Q: What does the surface covered by the binder look like?

A: The target is Ribonuclease P protein component 4 from Archaeoglobaceae, and the covered patch mixes greasy and charged ground. Strands and a loop supply a nonpolar floor, helices line one side with basic residues and an occasional acid, and a histidine sits in a loop at the edge. Every structure and every outcome here is computed by scoring modelled interfaces; nothing has been measured.

Target sequence: MAVKRDKALEKRIARERIDYLLNLADEVKFRDYELARRYVELAVRIAKKYRIRLKKKKLRFCRGCLHPYRHDKMRVRVSKGVVRITCLNCGHVRRFKLK

Starting binder, a 93-residue minibinder: GLVEETVEFLEELLEMEEVSEEEIKEFIKKVKRVVAESEEEAYELIKRIIKLLKKGSPSSKKIFKALMEENGALGYEVLTMTGEIDLIRELLQ

This is the structural model for those sequences.
């Protein structure tokens, strides 16, 4: 009897790997910023492969260069109900409305 | 050291039901000193603050608000790493 792939189990494992990689990226981002980026990149690729939506987890890293946000590598400004987040590594700007 | 003093102070604040504005200012002053003096100690302090704030407490919102007001980038980092980014709308009104 051939071993059958369990796609639900594979997707659950993938979610756990994504969370682990994002947490690991945050853990190392102050010691090895480029390694942290590679962990984020891998997490994003796994999410795409298994069609897993990252939702609010996307707010933990720059969409342009995939470095995890660090307080010393970003600028945050709040004006007229909008939060602007500028990545100081690549210049990508993320905006979201407070309302 | 200064990191440990700051963490112990925060631990006391998180156990209180009510925290005064002066106590919040004292905490922020300690954080500013750590950040100004050592990049490595700043990283350590941030990691410990996040671990404590994940537990949640009555004073957590005041702490998040004060961090956002002092340093928007620092506050944002702490909110995202604690899983509390949804509070940002409430805190910045």
């Amino acid at each position: 009897m051939a071993v059958k792939r369990d796609k639900a189990l594979e997707k659950r494992i993938a979610r756990e790997r994504i969370d682990y990689l994002l947490n690991l990226a945050d853990e190392v981002k102050f010691r090895d910023y480029e390694l942290a980026r590679r962990y984020v990149e891998l997490a994003v690729r796994i999410a795409k492969k298994y069609r897993i939506r990252l939702k609010k987890k996307k707010l933990r890293f720059c969409r342009g260069c995939l470095h995890p946000y660090r307080h010393d590598k970003m600028r945050v400004r709040v004006s007229k109900g909008v939060v602007r987040i500028t990545c100081l590594n690549c210049g990508h700007v993320r905006r979201f409305k407070l309302k | 050291g200064l990191v440990e003093e700051t963490v112990e102070f925060l631990e006391e604040l998180l156990e209180m039901e009510e925290v005064s504005e002066e106590e919040i200012k004292e905490f922020i002053k300690k954080v500013k000193r750590v950040v100004a003096e050592s990049e490595e100690e700043a990283y350590e302090l941030i990691k410990r603050i996040i671990k404590l704030l994940k537990k949640g407490s009555p004073s957590s919102k005041k702490i998040f608000k004060a961090l956002m007001e002092e340093n928007g980038a620092l506050g944002y980092e702490v909110l995202t790493m604690t899983g509390e980014i949804d509070l940002i709308r409430e805190l910045l009104q």

Q: How does the starting binder sit on that surface?

A: Mostly through its helices 5 and 6. Binder Tyr76 lies among target Tyr69, Met74, Val76, Ile85 and Phe96 and hydrogen-bonds to the backbone of Leu59. Binder Glu77 pairs with target Lys29, and binder Asp86 with target Lys56. Binder Ile85, Ile88 and Leu92 cover target Leu59, Phe96, and Val78 with Leu98, respectively. This is the first working design.

## Candidate 1: E69R and M81E

Q: What happens when two binder positions change together, E69R in helix 4 and M81E in helix 5? Glu69 has no steady contact with the target, while Met81 rests against target Asp26.

A: The predicted effect is strongly negative, so the working design stays as it is. The model settles on no dependable placement for either new side chain, leaving no new contacts to read. Both changes reshape the charge of the binder, but this pair cannot show which one matters.

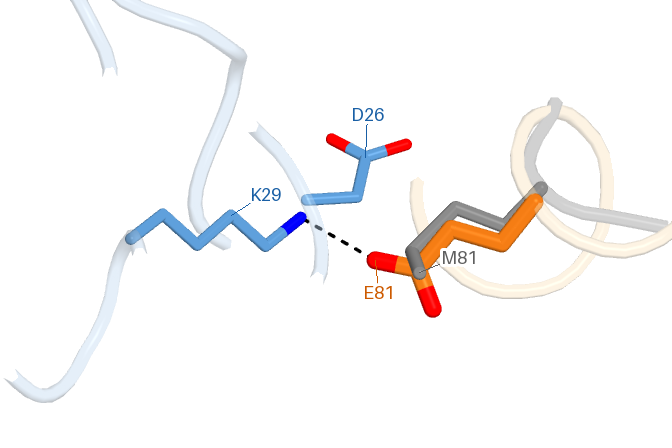
Close-up of M81E, with the old side chain in gray, the new one in orange and target residues Asp26 and Lys29 in blue. Here and below, any dashes link polar atoms that lie close in one sampled model; a bond that most other predictions lack is treated as absent in the text.

## Candidate 2: L92I

Q: Can one nonpolar side chain stand in for another near the end of helix 6? Binder Leu92 packs against target Val78 and Leu98, and the change is L92I.

A: It is predicted to weaken binding by a large margin, and Leu92 is kept. No reliable new contacts emerge. Isoleucine is as greasy as leucine and the same size, so the difference in branching is a likelier cause than polarity, though the contacts cannot confirm it.

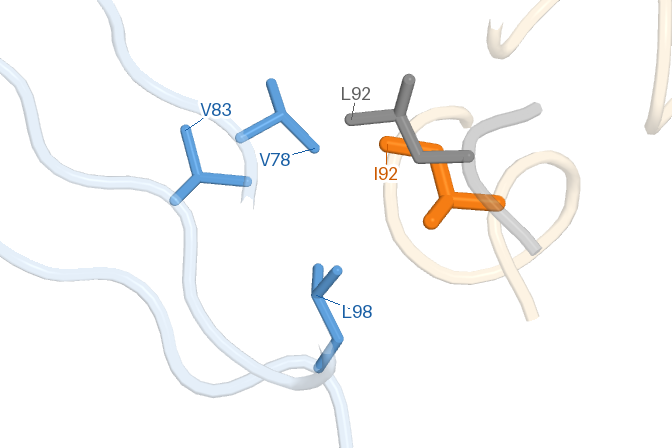
Close-up of L92I beside target residues Val78, Val83 and Leu98.

## Candidate 3: L92A

Q: What if the same binder side chain, Leu92 against target Val78 and Leu98, is cut down by L92A?

A: Binding is again predicted to diminish greatly, and the change is dropped. The modelled position of Ala92 is too uncertain to describe. Alanine is nonpolar but much smaller, so it probably fills too little of the space beside the two target residues.

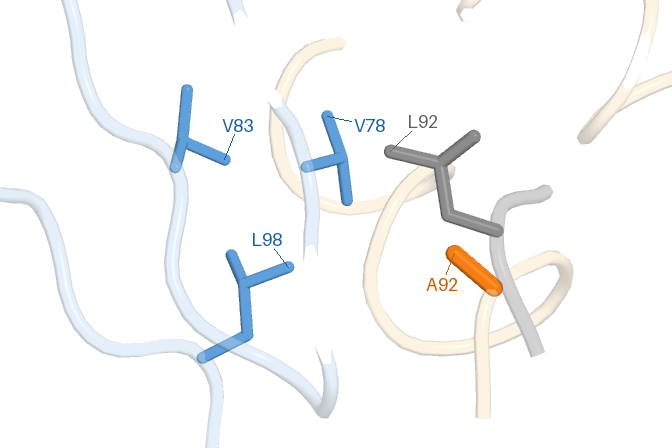
Close-up of L92A beside target residues Val78, Val83 and Leu98.

## Candidate 4: I85D

Q: Does an acid suit the start of helix 6? Binder Ile85 packs on target Leu59, with target Lys56 close by, and the change is I85D.

A: The predicted effect is negative, and large. The working design carries on with Ile85. Asp85 has no trustworthy placement in the model; a likely reason for the loss is that a charged side chain is a poor partner for the nonpolar Leu59.

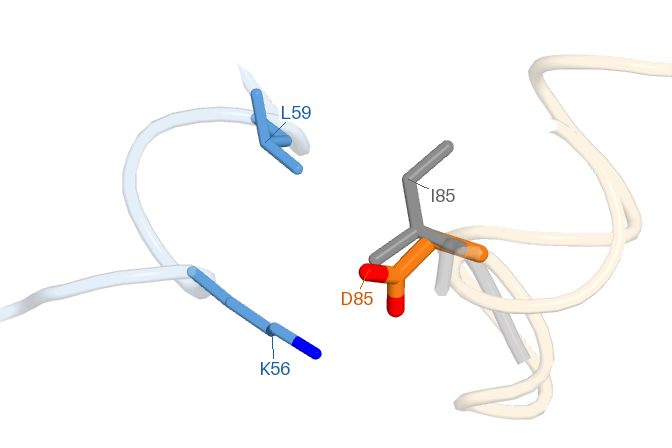
Close-up of I85D beside target residues Lys56 and Leu59.

## Candidate 5: Y43T

Q: How much does the aromatic ring in helix 3 matter? Binder Tyr43 packs on target Phe30, and Y43T replaces it with a small polar residue.

A: The change is predicted to weaken binding, plainly though less drastically than the candidates before it, and Tyr43 stays. Thr43 still touches Phe30. Elsewhere, binder Leu74 loses target His71, Ile88 loses Phe96, and Arg89 loses a hydrogen bond to the backbone of Lys97. Threonine probably offers Phe30 a poorer surface, having less bulk and no ring.

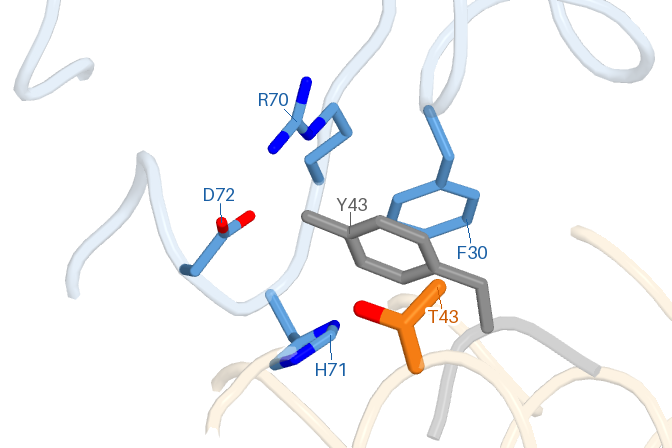
Close-up of Y43T beside target residues Phe30, Arg70, His71 and Asp72.

## Candidate 6: E77P and R89K

Q: What follows from E77P in helix 5 combined with R89K in helix 6? Binder Glu77 forms a salt bridge with target Lys29, packs on Arg70 and hydrogen-bonds to His71, including its backbone. Binder Arg89 packs on target Leu98 and hydrogen-bonds to the backbone of Lys97 and Leu98.

A: Together they are predicted to diminish binding severely, and neither is carried forward. No new contacts can be read with confidence. Proline has no charge with which to hold Lys29, which may contribute, but the pair does not separate that loss from any effect of R89K.

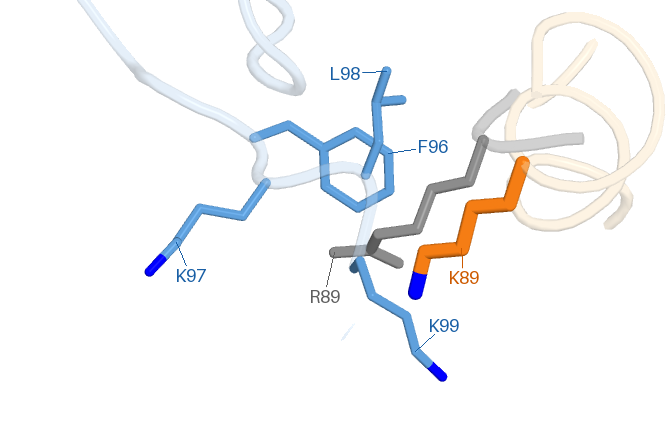
Close-up of R89K beside target residues Phe96, Lys97, Leu98 and Lys99.

## Candidate 7: L74R

Q: Is a long, charged side chain better or worse than a greasy one next to a histidine? Binder Leu74, in helix 5, packs on target His71, and the change is L74R.

A: This one is predicted to strengthen binding, and it becomes the working design. Arg74 still packs on His71 and adds a hydrogen bond to it. Binder Thr80 also gains contact with target Arg60, and Ile85 with Phe96. The likely benefit is that arginine can meet the polar side of histidine as well as its ring.

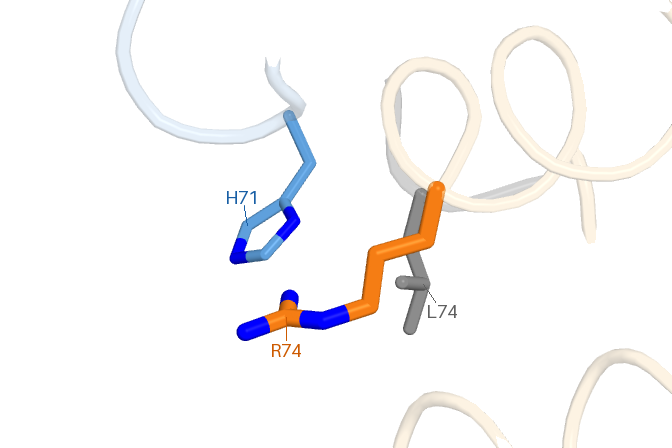
Close-up of L74R beside target residue His71.

## Candidate 8: E39K and D86L

Q: Can two binder acids be given up at once? In the working design, Glu39 of helix 3 packs on target His71 and hydrogen-bonds to it, while Asp86 of helix 6 forms a salt bridge with target Lys56. The changes are E39K and D86L.

A: The pair is predicted to weaken binding by a wide margin, so both acids remain. Neither replacement has a dependable modelled position. Leucine cannot form the salt bridge to Lys56, a plausible part of the loss, but the share owed to each change is unknown.

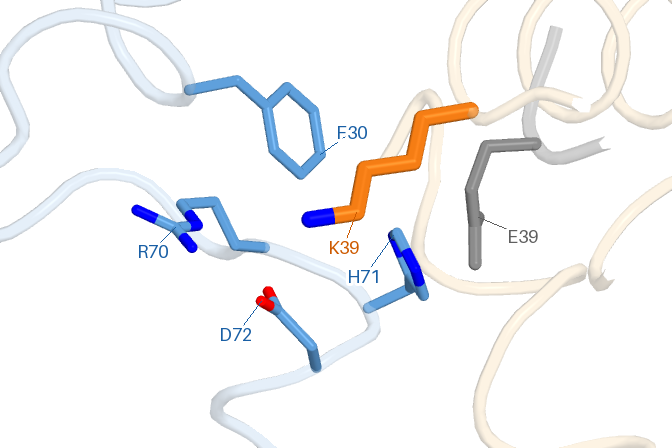
Close-up of E39K beside target residues Phe30, Arg70, His71 and Asp72.

## Candidate 9: I88L and R89K

Q: What do two conservative changes side by side in helix 6 do? Binder Ile88 packs on target Phe96. Binder Arg89 packs on target Phe96 and Leu98 and hydrogen-bonds to the backbone of Lys97. The changes are I88L and R89K.

A: Binding is predicted to improve, and both changes enter the working design. Leu88 keeps Phe96, and Lys89 keeps Phe96 and Leu98 but no longer shows the hydrogen bond to Lys97. Binder Tyr76 gains contact with target Leu59. Both swaps preserve the general character of the side chain, which probably helps the packing survive; the gain belongs to the pair.

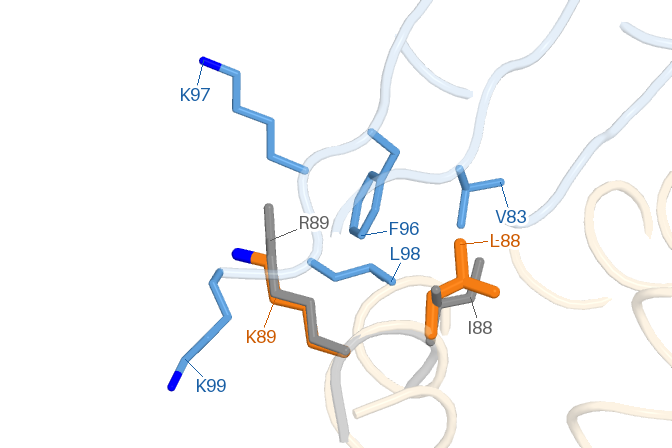
Close-up of I88L and R89K beside target residues Val83, Phe96, Lys97, Leu98 and Lys99.

## Candidate 10: E69R

Q: What does E69R do without M81E beside it? Binder Glu69, in helix 4, still makes no steady contact with the target.

A: The predicted effect is strongly negative, and Glu69 is retained. The model gives Arg69 no settled position. Contacts do not explain the result. The charge reversal may disturb the binder itself, but that is only a possibility.

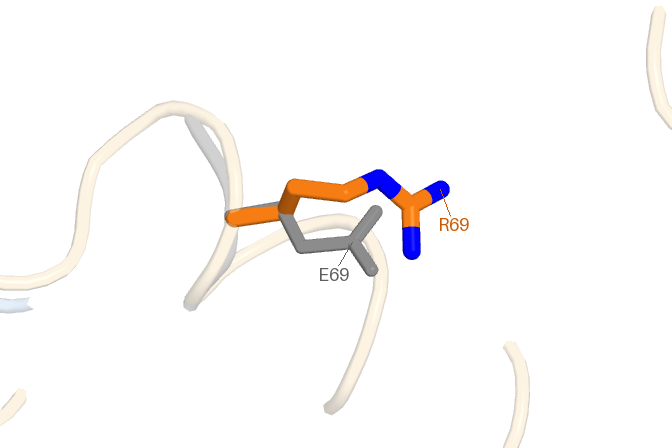
Close-up of E69R, with the variant laid onto the earlier design's pose and no target residue close enough to be drawn.

## Candidate 11: L88I

Q: With Lys89 now in place, does it matter whether its neighbor is leucine or isoleucine? Binder Leu88 packs on target Phe96, and the change is L88I.

A: It is predicted to diminish binding by a large amount, so Leu88 stays. Ile88 keeps Phe96 and even adds target Leu98, so the contacts do not account for the loss. Given equal size and polarity, side-chain shape is the most that can be suggested.

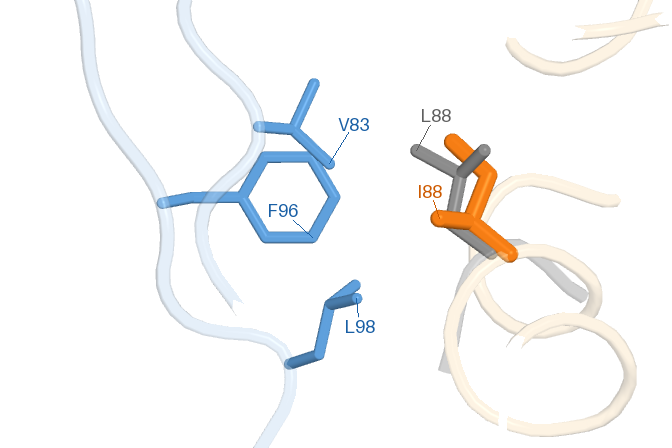
Close-up of L88I beside target residues Val83, Phe96 and Leu98.

## Candidate 12: G72M and L88S

Q: What if helix 5 gains bulk while helix 6 loses it? Binder Gly72 makes only slight contact with target Val76, and Leu88 packs on target Phe96. The changes are G72M and L88S.

A: A large loss of binding is predicted, and the working design is unchanged. Neither new side chain is placed reliably. Serine is small and polar, probably a poor match for Phe96, yet the effect of G72M cannot be told apart from it.

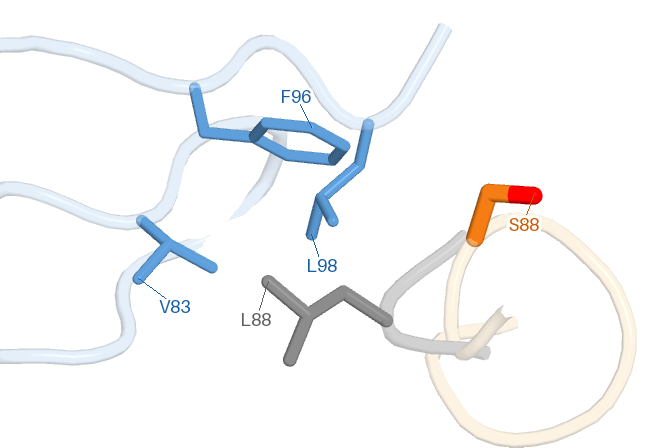
Close-up of L88S, with the variant laid onto the earlier design's pose, beside target residues Val83, Phe96 and Leu98.

## Candidate 13: R74L

Q: Does the binder still depend on Arg74 now that helix 6 has changed? Arg74 packs on target His71 and hydrogen-bonds to it, and R74L restores the original leucine.

A: The change is predicted to weaken binding greatly, and Arg74 is kept. Leu74 still packs on His71 but cannot hydrogen-bond through its side chain, the likeliest reason for the loss. Binder Tyr43 gains contacts with target Phe30 and His71, while Glu39 loses its hydrogen bond to His71, and Tyr76 and Thr80 both lose Leu59.

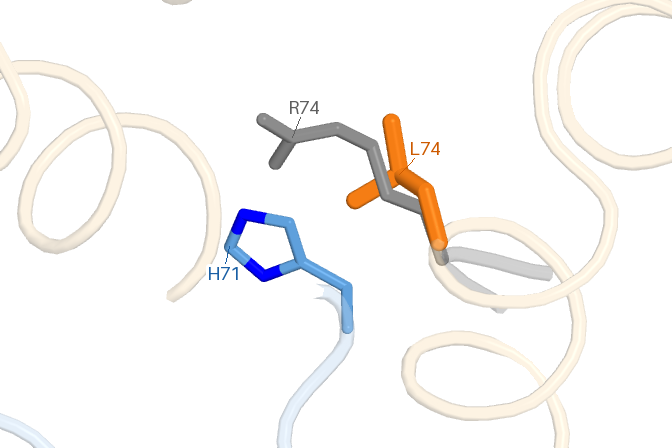
Close-up of R74L beside target residue His71.

## Candidate 14: M81E

Q: How does M81E fare without E69R? Binder Met81, in helix 5, packs on target Asp26, with Lys29 nearby.

A: It is predicted to boost binding, and Glu81 joins the working design. The new side chain still packs on Asp26, a like charge, and forms a salt bridge with Lys29. Attraction to the lysine probably outweighs repulsion from the aspartate.

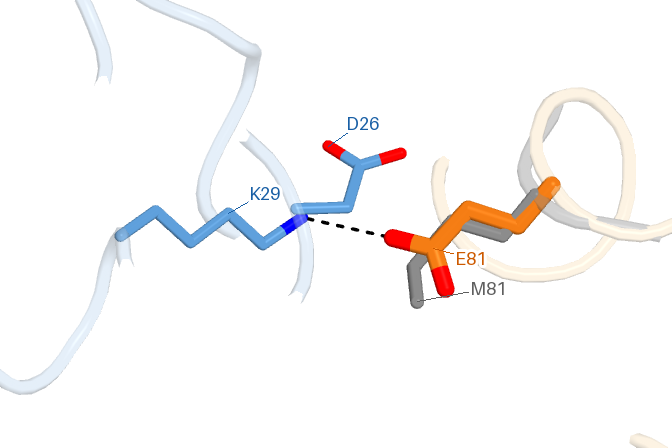
Close-up of M81E beside target residues Asp26 and Lys29.

## Candidate 15: E77D

Q: Is any acid good enough at binder position 77? Glu77 forms a salt bridge with target Lys29, packs on His71 and hydrogen-bonds to its backbone. The change is E77D.

A: Predicted binding falls sharply, and Glu77 stays. Asp77 keeps the salt bridge but loses both contacts with His71, and binder Glu81 loses Asp26 and Lys29. Aspartate carries the same charge on a shorter side chain, so reach is the likely problem.

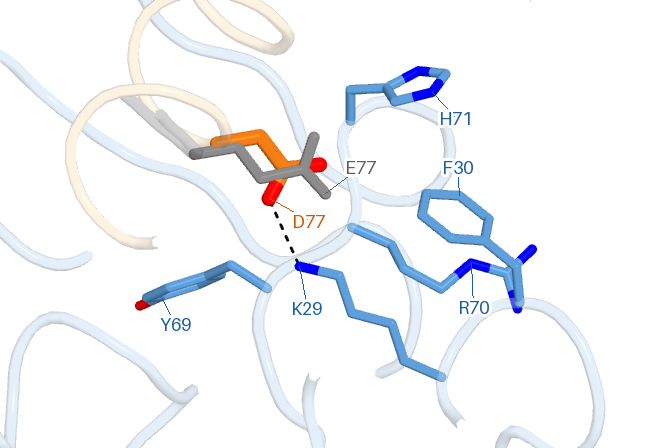
Close-up of E77D beside target residues Lys29, Phe30, Tyr69, Arg70 and His71.

## Candidate 16: T80I

Q: Would a greasier residue serve better in helix 5? Binder Thr80 packs on target Leu59 and Arg60, and the change is T80I.

A: The change is predicted to weaken binding by a wide margin, and it is not adopted. The whole binder shifts: Ile80 now meets target Met74, Val76 and Ile85, while binder Ala73 loses His71 and Met74, and Tyr76 loses its hydrogen bond to the backbone of Leu59. The larger, nonpolar side chain probably favors the greasy floor at the expense of the original fit.

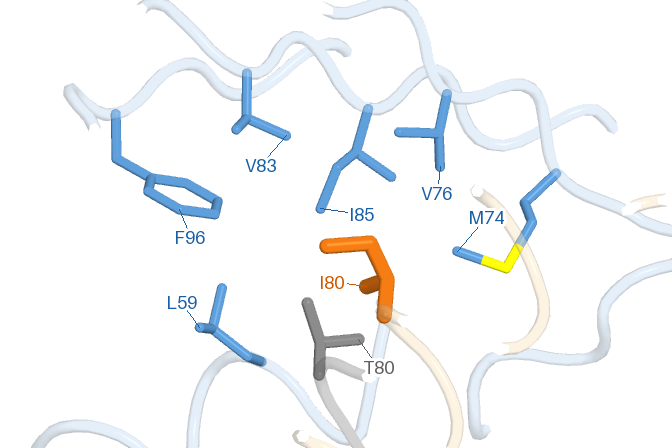
Close-up of T80I, with the old binder laid onto the new pose, beside target residues Leu59, Met74, Val76, Val83, Ile85 and Phe96.

## The final design

Q: Which design stands at the end?

A: The best is the one carrying L74R, I88L, R89K and M81E, predicted to bind far more strongly than the start.

Final binder sequence: GLVEETVEFLEELLEMEEVSEEEIKEFIKKVKRVVAESEEEAYELIKRIIKLLKKGSPSSKKIFKALMEENGARGYEVLTETGEIDLLKELLQ

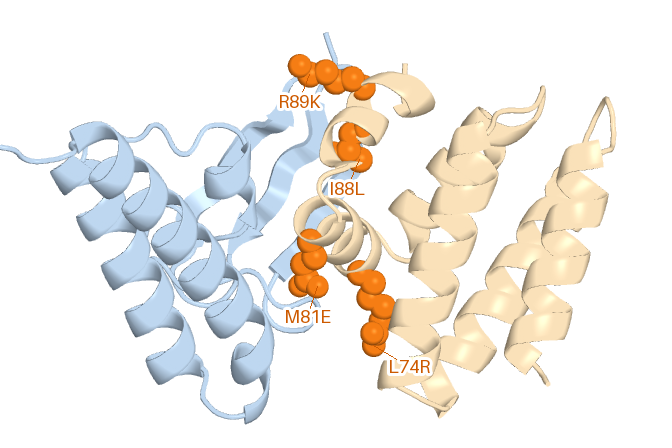
The whole final complex, with the target in pale blue, the binder in pale orange and the side chains that differ from the start as orange spheres.

## What this target wants from a binder

Q: Which positions carry the interface, and what should each hold?

A: The predictions favor a nonpolar helix 6 facing target Leu59, Val78, Phe96 and Leu98. Leucine is favored at binder position 92 over isoleucine or alanine, and isoleucine at 85 over aspartate. At 88, leucine is favored over isoleucine once Lys89 is present. Lysine at 89 is acceptable beside Leu88, but its own contribution is never isolated.

Around the charged edge, they favor side chains matched in both charge and length. Glutamate at 77 outperforms aspartate, and glutamate at 81 helps when introduced alone, both reaching target Lys29. Arginine at 74 beats leucine beside target His71 in both directions of the swap. Tyrosine at 43 is preferred to threonine near target Phe30.

Q: What is best avoided?

A: The predictions disfavor isoleucine at 80, where threonine keeps the binder seated, and arginine at 69, even though that position does not touch the target. Keeping the acids at 39 and 86 is the safer course, but they were only replaced together, so their separate worth is open. So is the effect of methionine at 72, tried only alongside L88S, and of proline at 77, tried only with R89K.